The target was an amino acid transporter from Hoeflea, possibly just one domain of it: MPGQRLAETLHAIANAAPAASGNWWIIGSGALVLSGIDIGEPHDIDLFTDRASALVFLDYWKQPVPPPQPDPHFRSDPFARICIEGLLPIDLLADLHLHENGHWNPVRLESRIAVDWAGATVFVPSLEEQHTLFLRFGRKKDRERAALIGDRLSHRQA

The starting binder was a 91-residue minibinder: NPLSLRERLVRLLRRMAERTGDHDSYEKLIDRVLNADEPDDSDFLGSDDWFDFEGKSREERDREMAEVYLDFLSERSGIPREELERIIEAQ

Structure prediction before any mutation:
């Protein structure tokens, strides 16, 4: 069923989240969909949080803390791809840092927008912060998503 | 017999795999470099999408990759970037 895996994934995250002590967000293509920008169903859900909260999510889902995997573009400790039957894959991104102009810079979000989706409450950044974050990721798909947000923001301000 | 910049980068990555013993990590990075021209919608770590190559020549693509990987290898190894540049140019 289209959309059922998305709804079940958001419920799984919302059910696990009360044990976490820090803030968490859905980011990436999932956040775009949750913000009402139609790009179809996301292929995975990016869950951004701090390290302590990430360990809570892993423990709740009975997942191991994976060993570090070096990457030239991003650093996340831990980084885990969580695959549970019936759910979209969840990419857990703890303490996310991006390699930008020779430096490792943290991702920090100042906004936190509650979204109710099929009875699950989840959180996303504002469209303005999502736009900035997609441009920081900088892949072709991210720039296309930033353009969609830019169009939405232009119409909202007209 | 001159190697392309991409081939030199792959050889540098293999050299780093031997130096560190972390063959699994470096084999994945080598695969990403070798397949960099093909888009991939797979997981976050496995994505070749990190480089935007649309409308760029092969040489521009290879230069952009090399810039990223030389910084990464310098940080990871402690070898000064300038030394890695000399190594890659000497191959």
């Amino acid at each position: 069923m289209p959309g059922q895996r998305l709804a079940e994934t958001l419920h799984a995250i919302a059910n696990a989240a009360p044990a976490a002590s820090g803030n968490w967000w859905i980011i990436g293509s999932g956040a775009l969909v949750l913000s009402g920008i139609d790009i179809g169903e996301p292929h995975d859900i990016d869950l951004f949080t701090d390290r302590a909260s990430a360990l809570v999510f892993l423990d709740y889902w009975k997942q191991p803390v994976p060993p570090p995997q070096p990457d030239p573009h991003f650093r996340s400790d831990p980084f885990a791809r969580i695959c549970i039957e019936g759910l979209l894959p969840i990419d857990l991104l703890a303490d996310l840092h991006l390699h930008e102009n020779g430096h490792w810079n943290p991702v920090r979000l100042e906004s936190r927008i509650a979204v109710d989706w099929a009875g699950a409450t989840v959180f996303v950044p504002s469209l303005e912060e999502q736009h900035t974050l997609f441009l920081r990721f900088g892949r072709k798909k991210d720039r296309e998503r930033a353009a969609l947000i830019g169009d939405r923001l232009s119409h909202r301000q007209a | 017999n001159p190697l392309s910049l991409r081939e030199r980068l792959v050889r540098l990555l293999r050299r780093m795999a031997e130096r560190t013993g972390d063959h699994d990590s470096y084999e994945k990075l080598i695969d990403r470099v070798l397949n960099a021209d093909e888009p991939d919608d797979s997981d976050f770590l496995g994505s070749d999408d990190w480089f935007d190559f649309e409308g760029k020549s092969r040489e521009e693509r290879d230069r952009e990759m090399a810039e990223v990987y030389l910084d990464f290898l310098s940080e990871r190894s402690g070898i000064p970037r300038e030394e890695l540049e000399r190594i890659i140019e000497a191959q």

The site centred on a proline-rich target loop running from Pro67 to Phe74, which the binder's second and third helices met at Pro70, Asp71 and Pro72. A binder loop reached the target's His73, Phe74, Phe79 and Leu93, along with a basic stretch around Arg139 and Lys141. All structures here, and every gain, loss or neutral effect, were computed rather than measured.

## Alanine at 50

Alanine in place of the binder's Trp50 was predicted to be damaging. This loop tryptophan had rested against the target's His73, Phe137 and Arg139, a surface that a methyl group probably could not cover. The variant had no reliable pose, so its contacts were unknown.

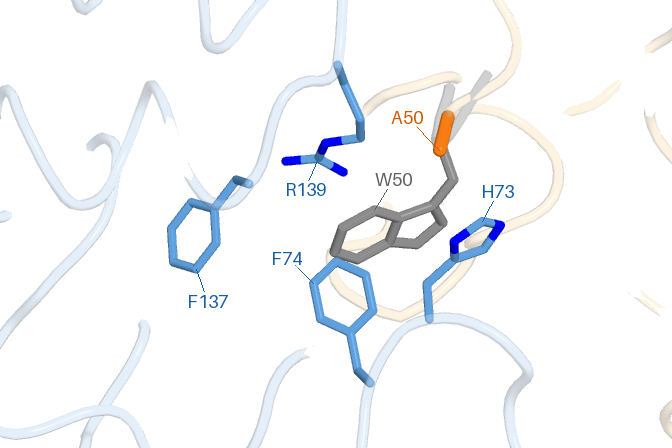
Alanine in place of Trp50 near the target's His73, Phe137 and Arg139, with the old side chain gray, the new one orange and target residues blue. Only one of the repeated predictions is pictured each time, with dashes for its possible hydrogen bonds; only those that persist from model to model count as bonds in the text.

## Phenylalanine at 68

With phenylalanine in place of Val68, in the third helix, the design was expected to be a weaker binder. Valine had touched the target's Pro72. The larger ring may have crowded that spot, though the variant could not be placed with confidence.

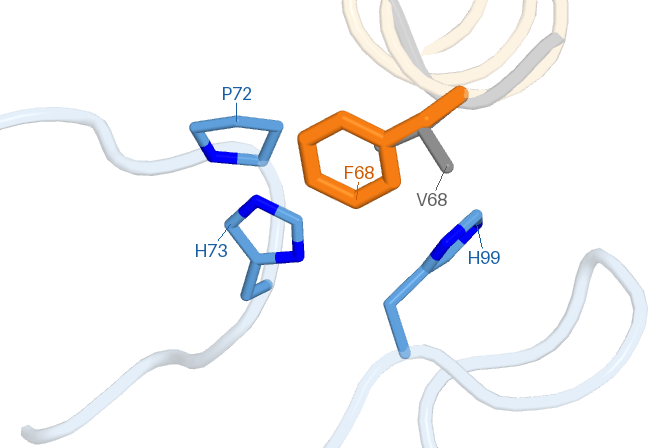
Phenylalanine in place of Val68, laid onto the earlier pose near the target's Pro72, His73 and His99.

## Histidine at 28

Histidine in place of Lys28, in the second helix, was predicted to be highly advantageous. Lysine had only grazed the target's Gln69, whereas histidine packed against Gln69 and Pro70 and hydrogen-bonded to the Pro70 backbone. A compact ring that can donate a hydrogen bond seemed to suit this loop better than a long, flexible chain. The binder's Asp24 also gained contact with the target's Pro67, although its Glu75 lost a salt bridge. This became the working design.

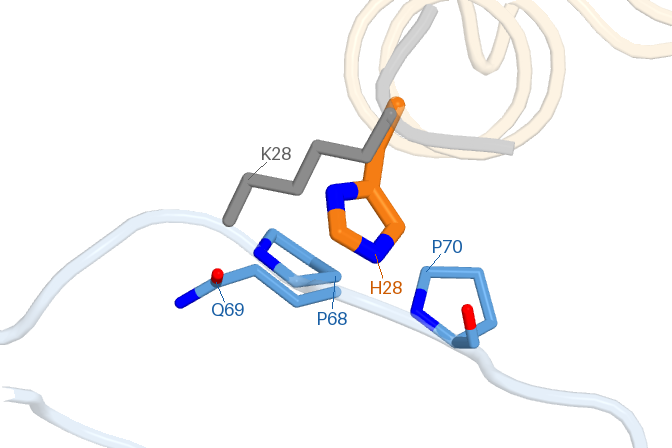
Histidine in place of Lys28 by the target's Gln69 and Pro70, with the old binder laid onto the new pose.

## Glutamine at 76

Glutamine in place of the binder's Arg76 was computed to be unfavorable. Arginine had lain against the target's Pro70 from the third helix, while glutamine merely brushed the target's Arg75. The binder's Phe72 also left the target's Trp104. Whether either loss caused the decline was unclear.

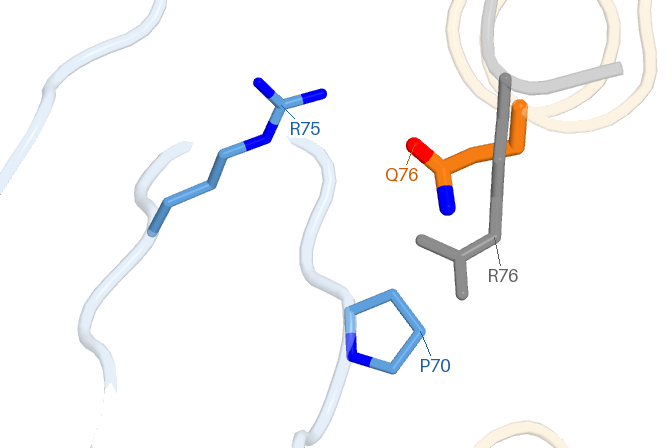
Glutamine in place of Arg76, with the target's Pro70 and Arg75.

## Tyrosine at 25

Tyrosine in place of Ser25, in the second helix, was predicted to be severely damaging. Serine had sat against the target's Pro70. Tyrosine instead reached Pro67 and hydrogen-bonded to the Pro68 backbone, and the pose shifted, taking the binder's His28 and Leu29 off Pro70. The position appeared to have little room for bulk.

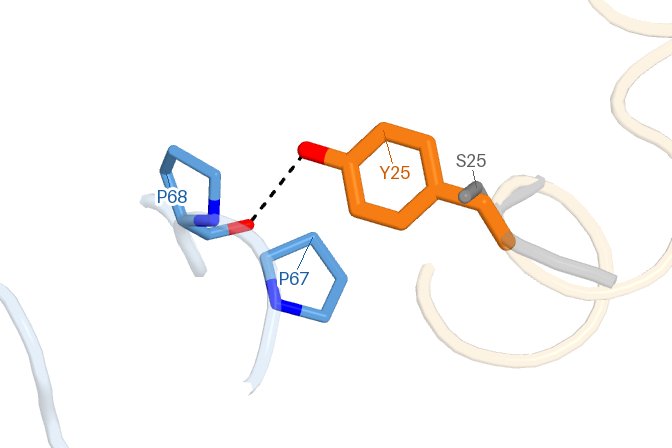
Tyrosine in place of Ser25 near the target's Pro67 and Pro68, with the old binder laid onto the new pose.

## Leucine at 44

Leucine in place of Phe44, in the binder's loop, was predicted to be tolerated. Phenylalanine had nestled against the target's Phe74, Phe79 and Leu93. Leucine settled against Ile27, Gly28, Asp46 and Phe137, with a backbone hydrogen bond to Arg139. The new contacts apparently offset the old, and the working design kept phenylalanine.

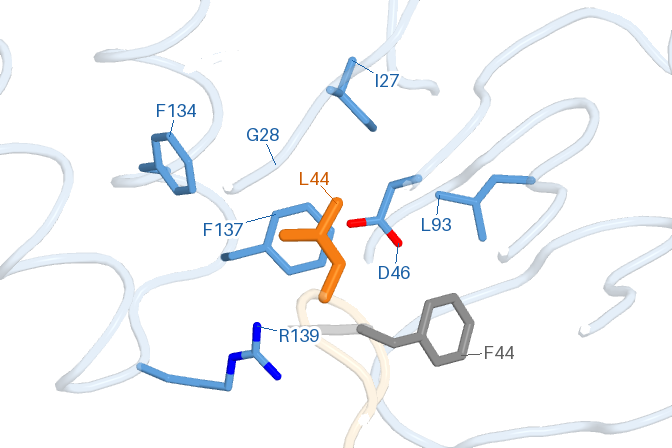
Leucine in place of Phe44, among the target's Ile27, Gly28, Asp46, Leu93, Phe137 and Arg139.

## Leucine at 50

Leucine in place of the binder's Trp50 was expected to give a much weaker binder. As with alanine, no trustworthy pose emerged. Hydrophobicity alone seemed a poor substitute for the broad, flat ring against the target's His73, Phe137 and Arg139.

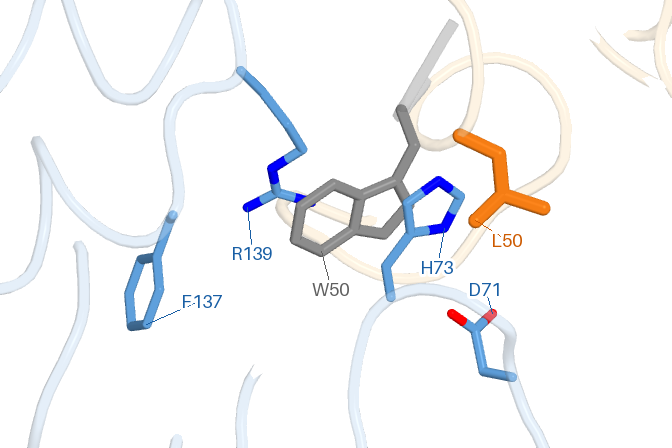
Leucine in place of Trp50, laid onto the earlier pose near the target's His73, Phe137 and Arg139.

## Aspartate at 45

Aspartate in place of the binder's Leu45 was computed to be strongly unfavorable. Neither residue made steady target contact here, yet the pose moved and the binder's His28 stopped packing against the target's Pro70. A negative charge may have disturbed the binder's already acidic loop, but direct contacts did not explain the result.

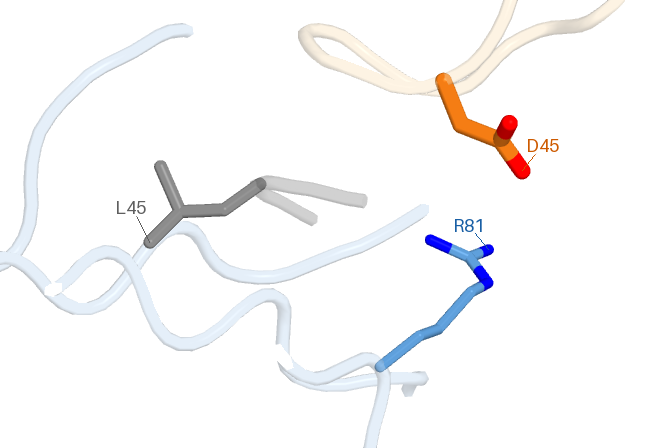
Aspartate in place of Leu45 near the target's Arg81, with the old binder laid onto the new pose.

## Alanine at 29

Alanine in place of Leu29, in the second helix, was predicted to be damaging. Leucine had leaned on the target's Pro70, and alanine made no lasting contact. The neighbouring His28 also lost its packing there, suggesting that leucine's nonpolar bulk helped seat this face of the helix.

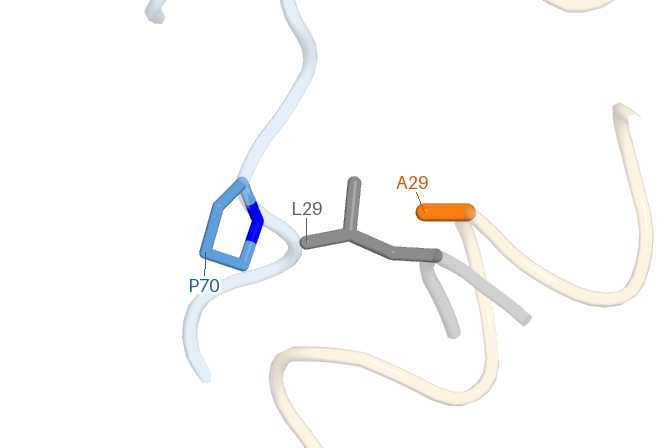
Alanine in place of Leu29, beside the target's Pro70.

## Phenylalanine at 75

Phenylalanine in place of the binder's Glu75 was computed to be unfavorable. From the third helix, glutamate had hydrogen-bonded to the target's His99 and Trp104. Phenylalanine lay against Trp104, but ring packing apparently did not repay the loss of a hydrogen-bond acceptor.

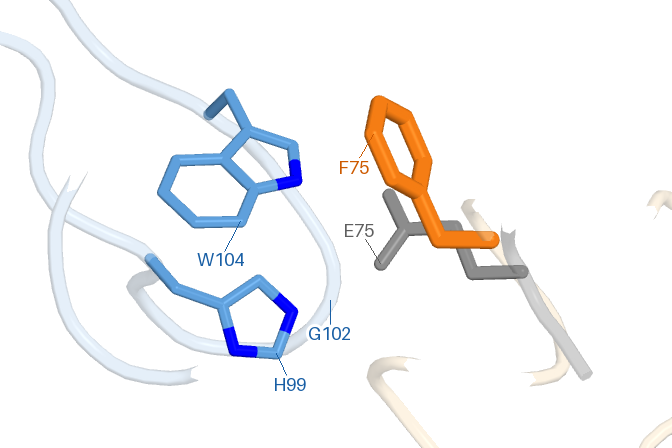
Phenylalanine in place of Glu75, near the target's His99 and Trp104.

## Isoleucine at 65

Isoleucine in place of Met65, in the third helix, was expected to make a stronger binder. Neither side chain consistently touched the target. The backbone of the binder's Asp43 gained a hydrogen bond to the target's Lys141, while the binder's Phe72 left Trp104. The benefit was presumably indirect, perhaps through packing within the binder. The mutation joined His28 in the working design.

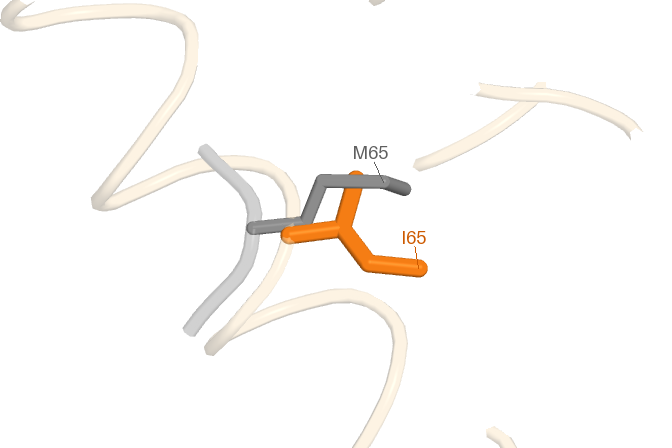
Isoleucine in place of Met65, with no target residue close enough to be drawn.

## Leucine at 69

Leucine in place of the binder's Tyr69 was predicted to be very damaging. Tyrosine had reached from the third helix to the target's Pro72, and leucine did not hold that contact. The binder's Phe51 also came away from the target's His73. Aromatic rings pack well against proline, which may explain the preference.

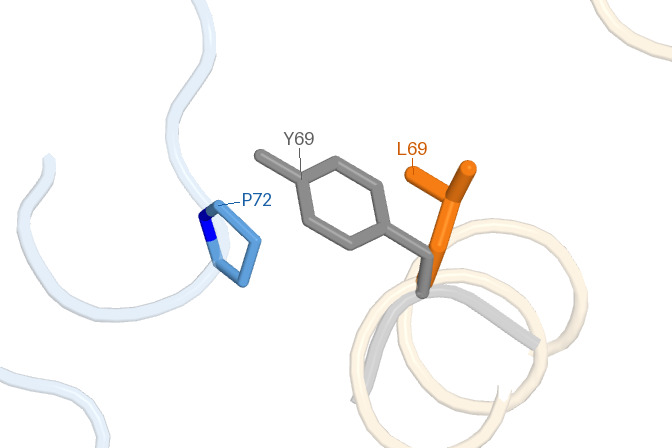
Leucine in place of Tyr69, beside the target's Pro72.

## Histidine at 45

Histidine in place of the binder's Leu45 was predicted to be tolerated. In the current working design, leucine packed against the target's Phe74 and Phe79, and histidine did the same. Unlike aspartate, a largely uncharged ring seemed acceptable here. With no clear gain, leucine stayed.

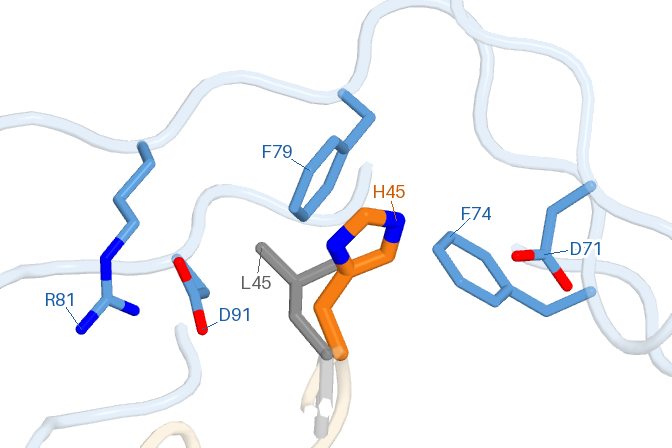
Histidine in place of Leu45, near the target's Phe74, Phe79 and Asp91.

## Glutamine at 29

With glutamine in place of the binder's Leu29, the design was expected to be a far weaker binder. Glutamine traded leucine's packing on the target's Pro70 for a hydrogen bond to its backbone, and the binder's Ser25 and His28 both lost their packing there. As with alanine, removing leucine appeared to unseat its neighbours.

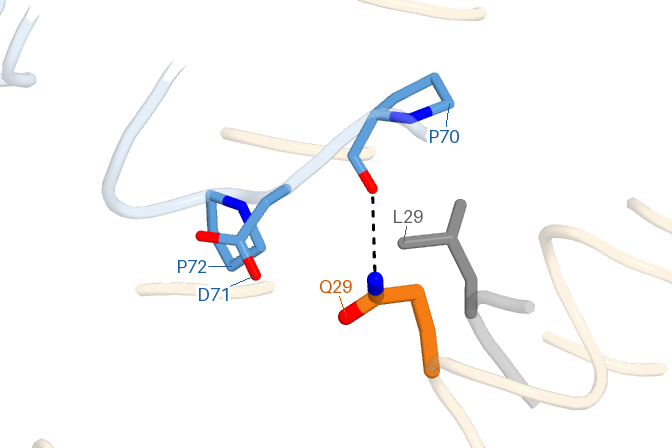
Glutamine in place of Leu29, by the target's Pro70, Asp71 and Pro72.

## Leucine at 76

Leucine in place of the binder's Arg76 was computed to be neutral, and arginine was retained. Leucine gave up the contact with the target's Pro70, so that contact seemed dispensable. Leucine's greater helix propensity might explain why it fared better than glutamine, though the two were tried in different working designs.

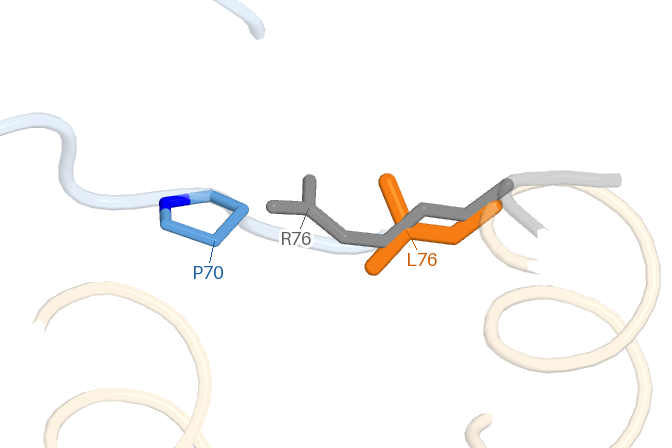
Leucine in place of Arg76, near the target's Pro70.

## Aspartate at 50

Aspartate in place of the binder's Trp50 was computed to be unfavorable. Tryptophan had covered the target's His73 and Arg139. Aspartate kept only His73 and brought its charge close to the target's Asp71. Repulsion may have added to the loss of the ring, which all the replacements here shared.

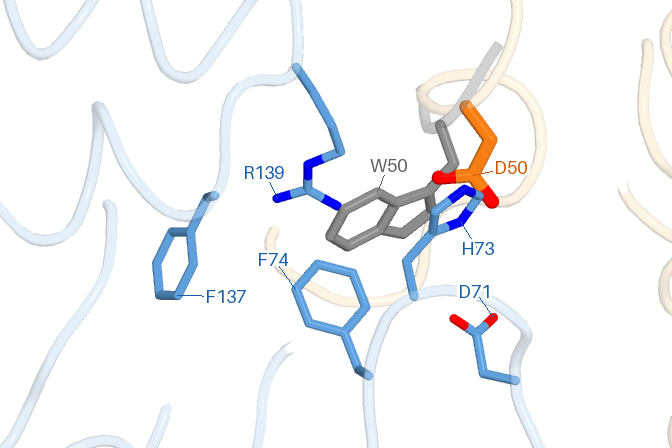
Aspartate in place of Trp50, near the target's Asp71, His73 and Arg139.

## What the predictions favor

The best design carried histidine in place of Lys28 and isoleucine in place of Met65. It had a confidently modelled interface and was expected to be a far stronger binder than the start: NPLSLRERLVRLLRRMAERTGDHDSYEHLIDRVLNADEPDDSDFLGSDDWFDFEGKSREERDREIAEVYLDFLSERSGIPREELERIIEAQ

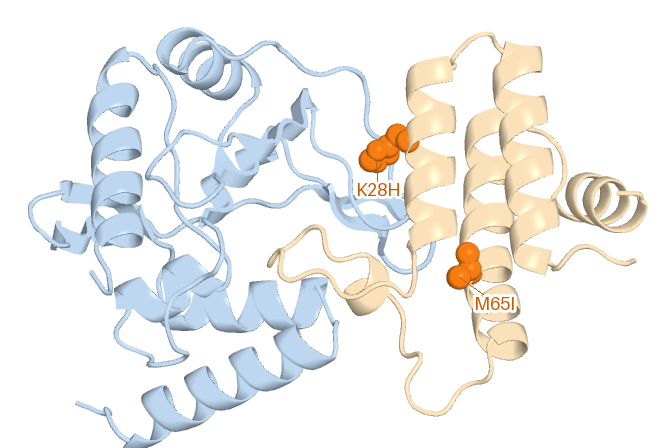
The final complex, with the target pale blue, the binder pale orange and the side chains that differ from the start as orange spheres.

The predictions favored a close fit around the target's Pro70, with a small residue at binder position 25, histidine at 28 and nonpolar leucine at 29. Against the target's Pro72, they preferred compact valine at 68 and aromatic tyrosine at 69. They also favored tryptophan at 50 over the target's His73 and Arg139, a hydrogen-bond acceptor at 75 facing its Trp104, and isoleucine at 65, away from the interface.

Binder positions 44 and 76 accepted leucine, and 45 accepted histidine. The changes to avoid, by these predictions, were bulky rings at 25 or 68, smaller side chains at 50, alanine or glutamine at 29, leucine at 69, aspartate at 45, phenylalanine at 75 and glutamine at 76.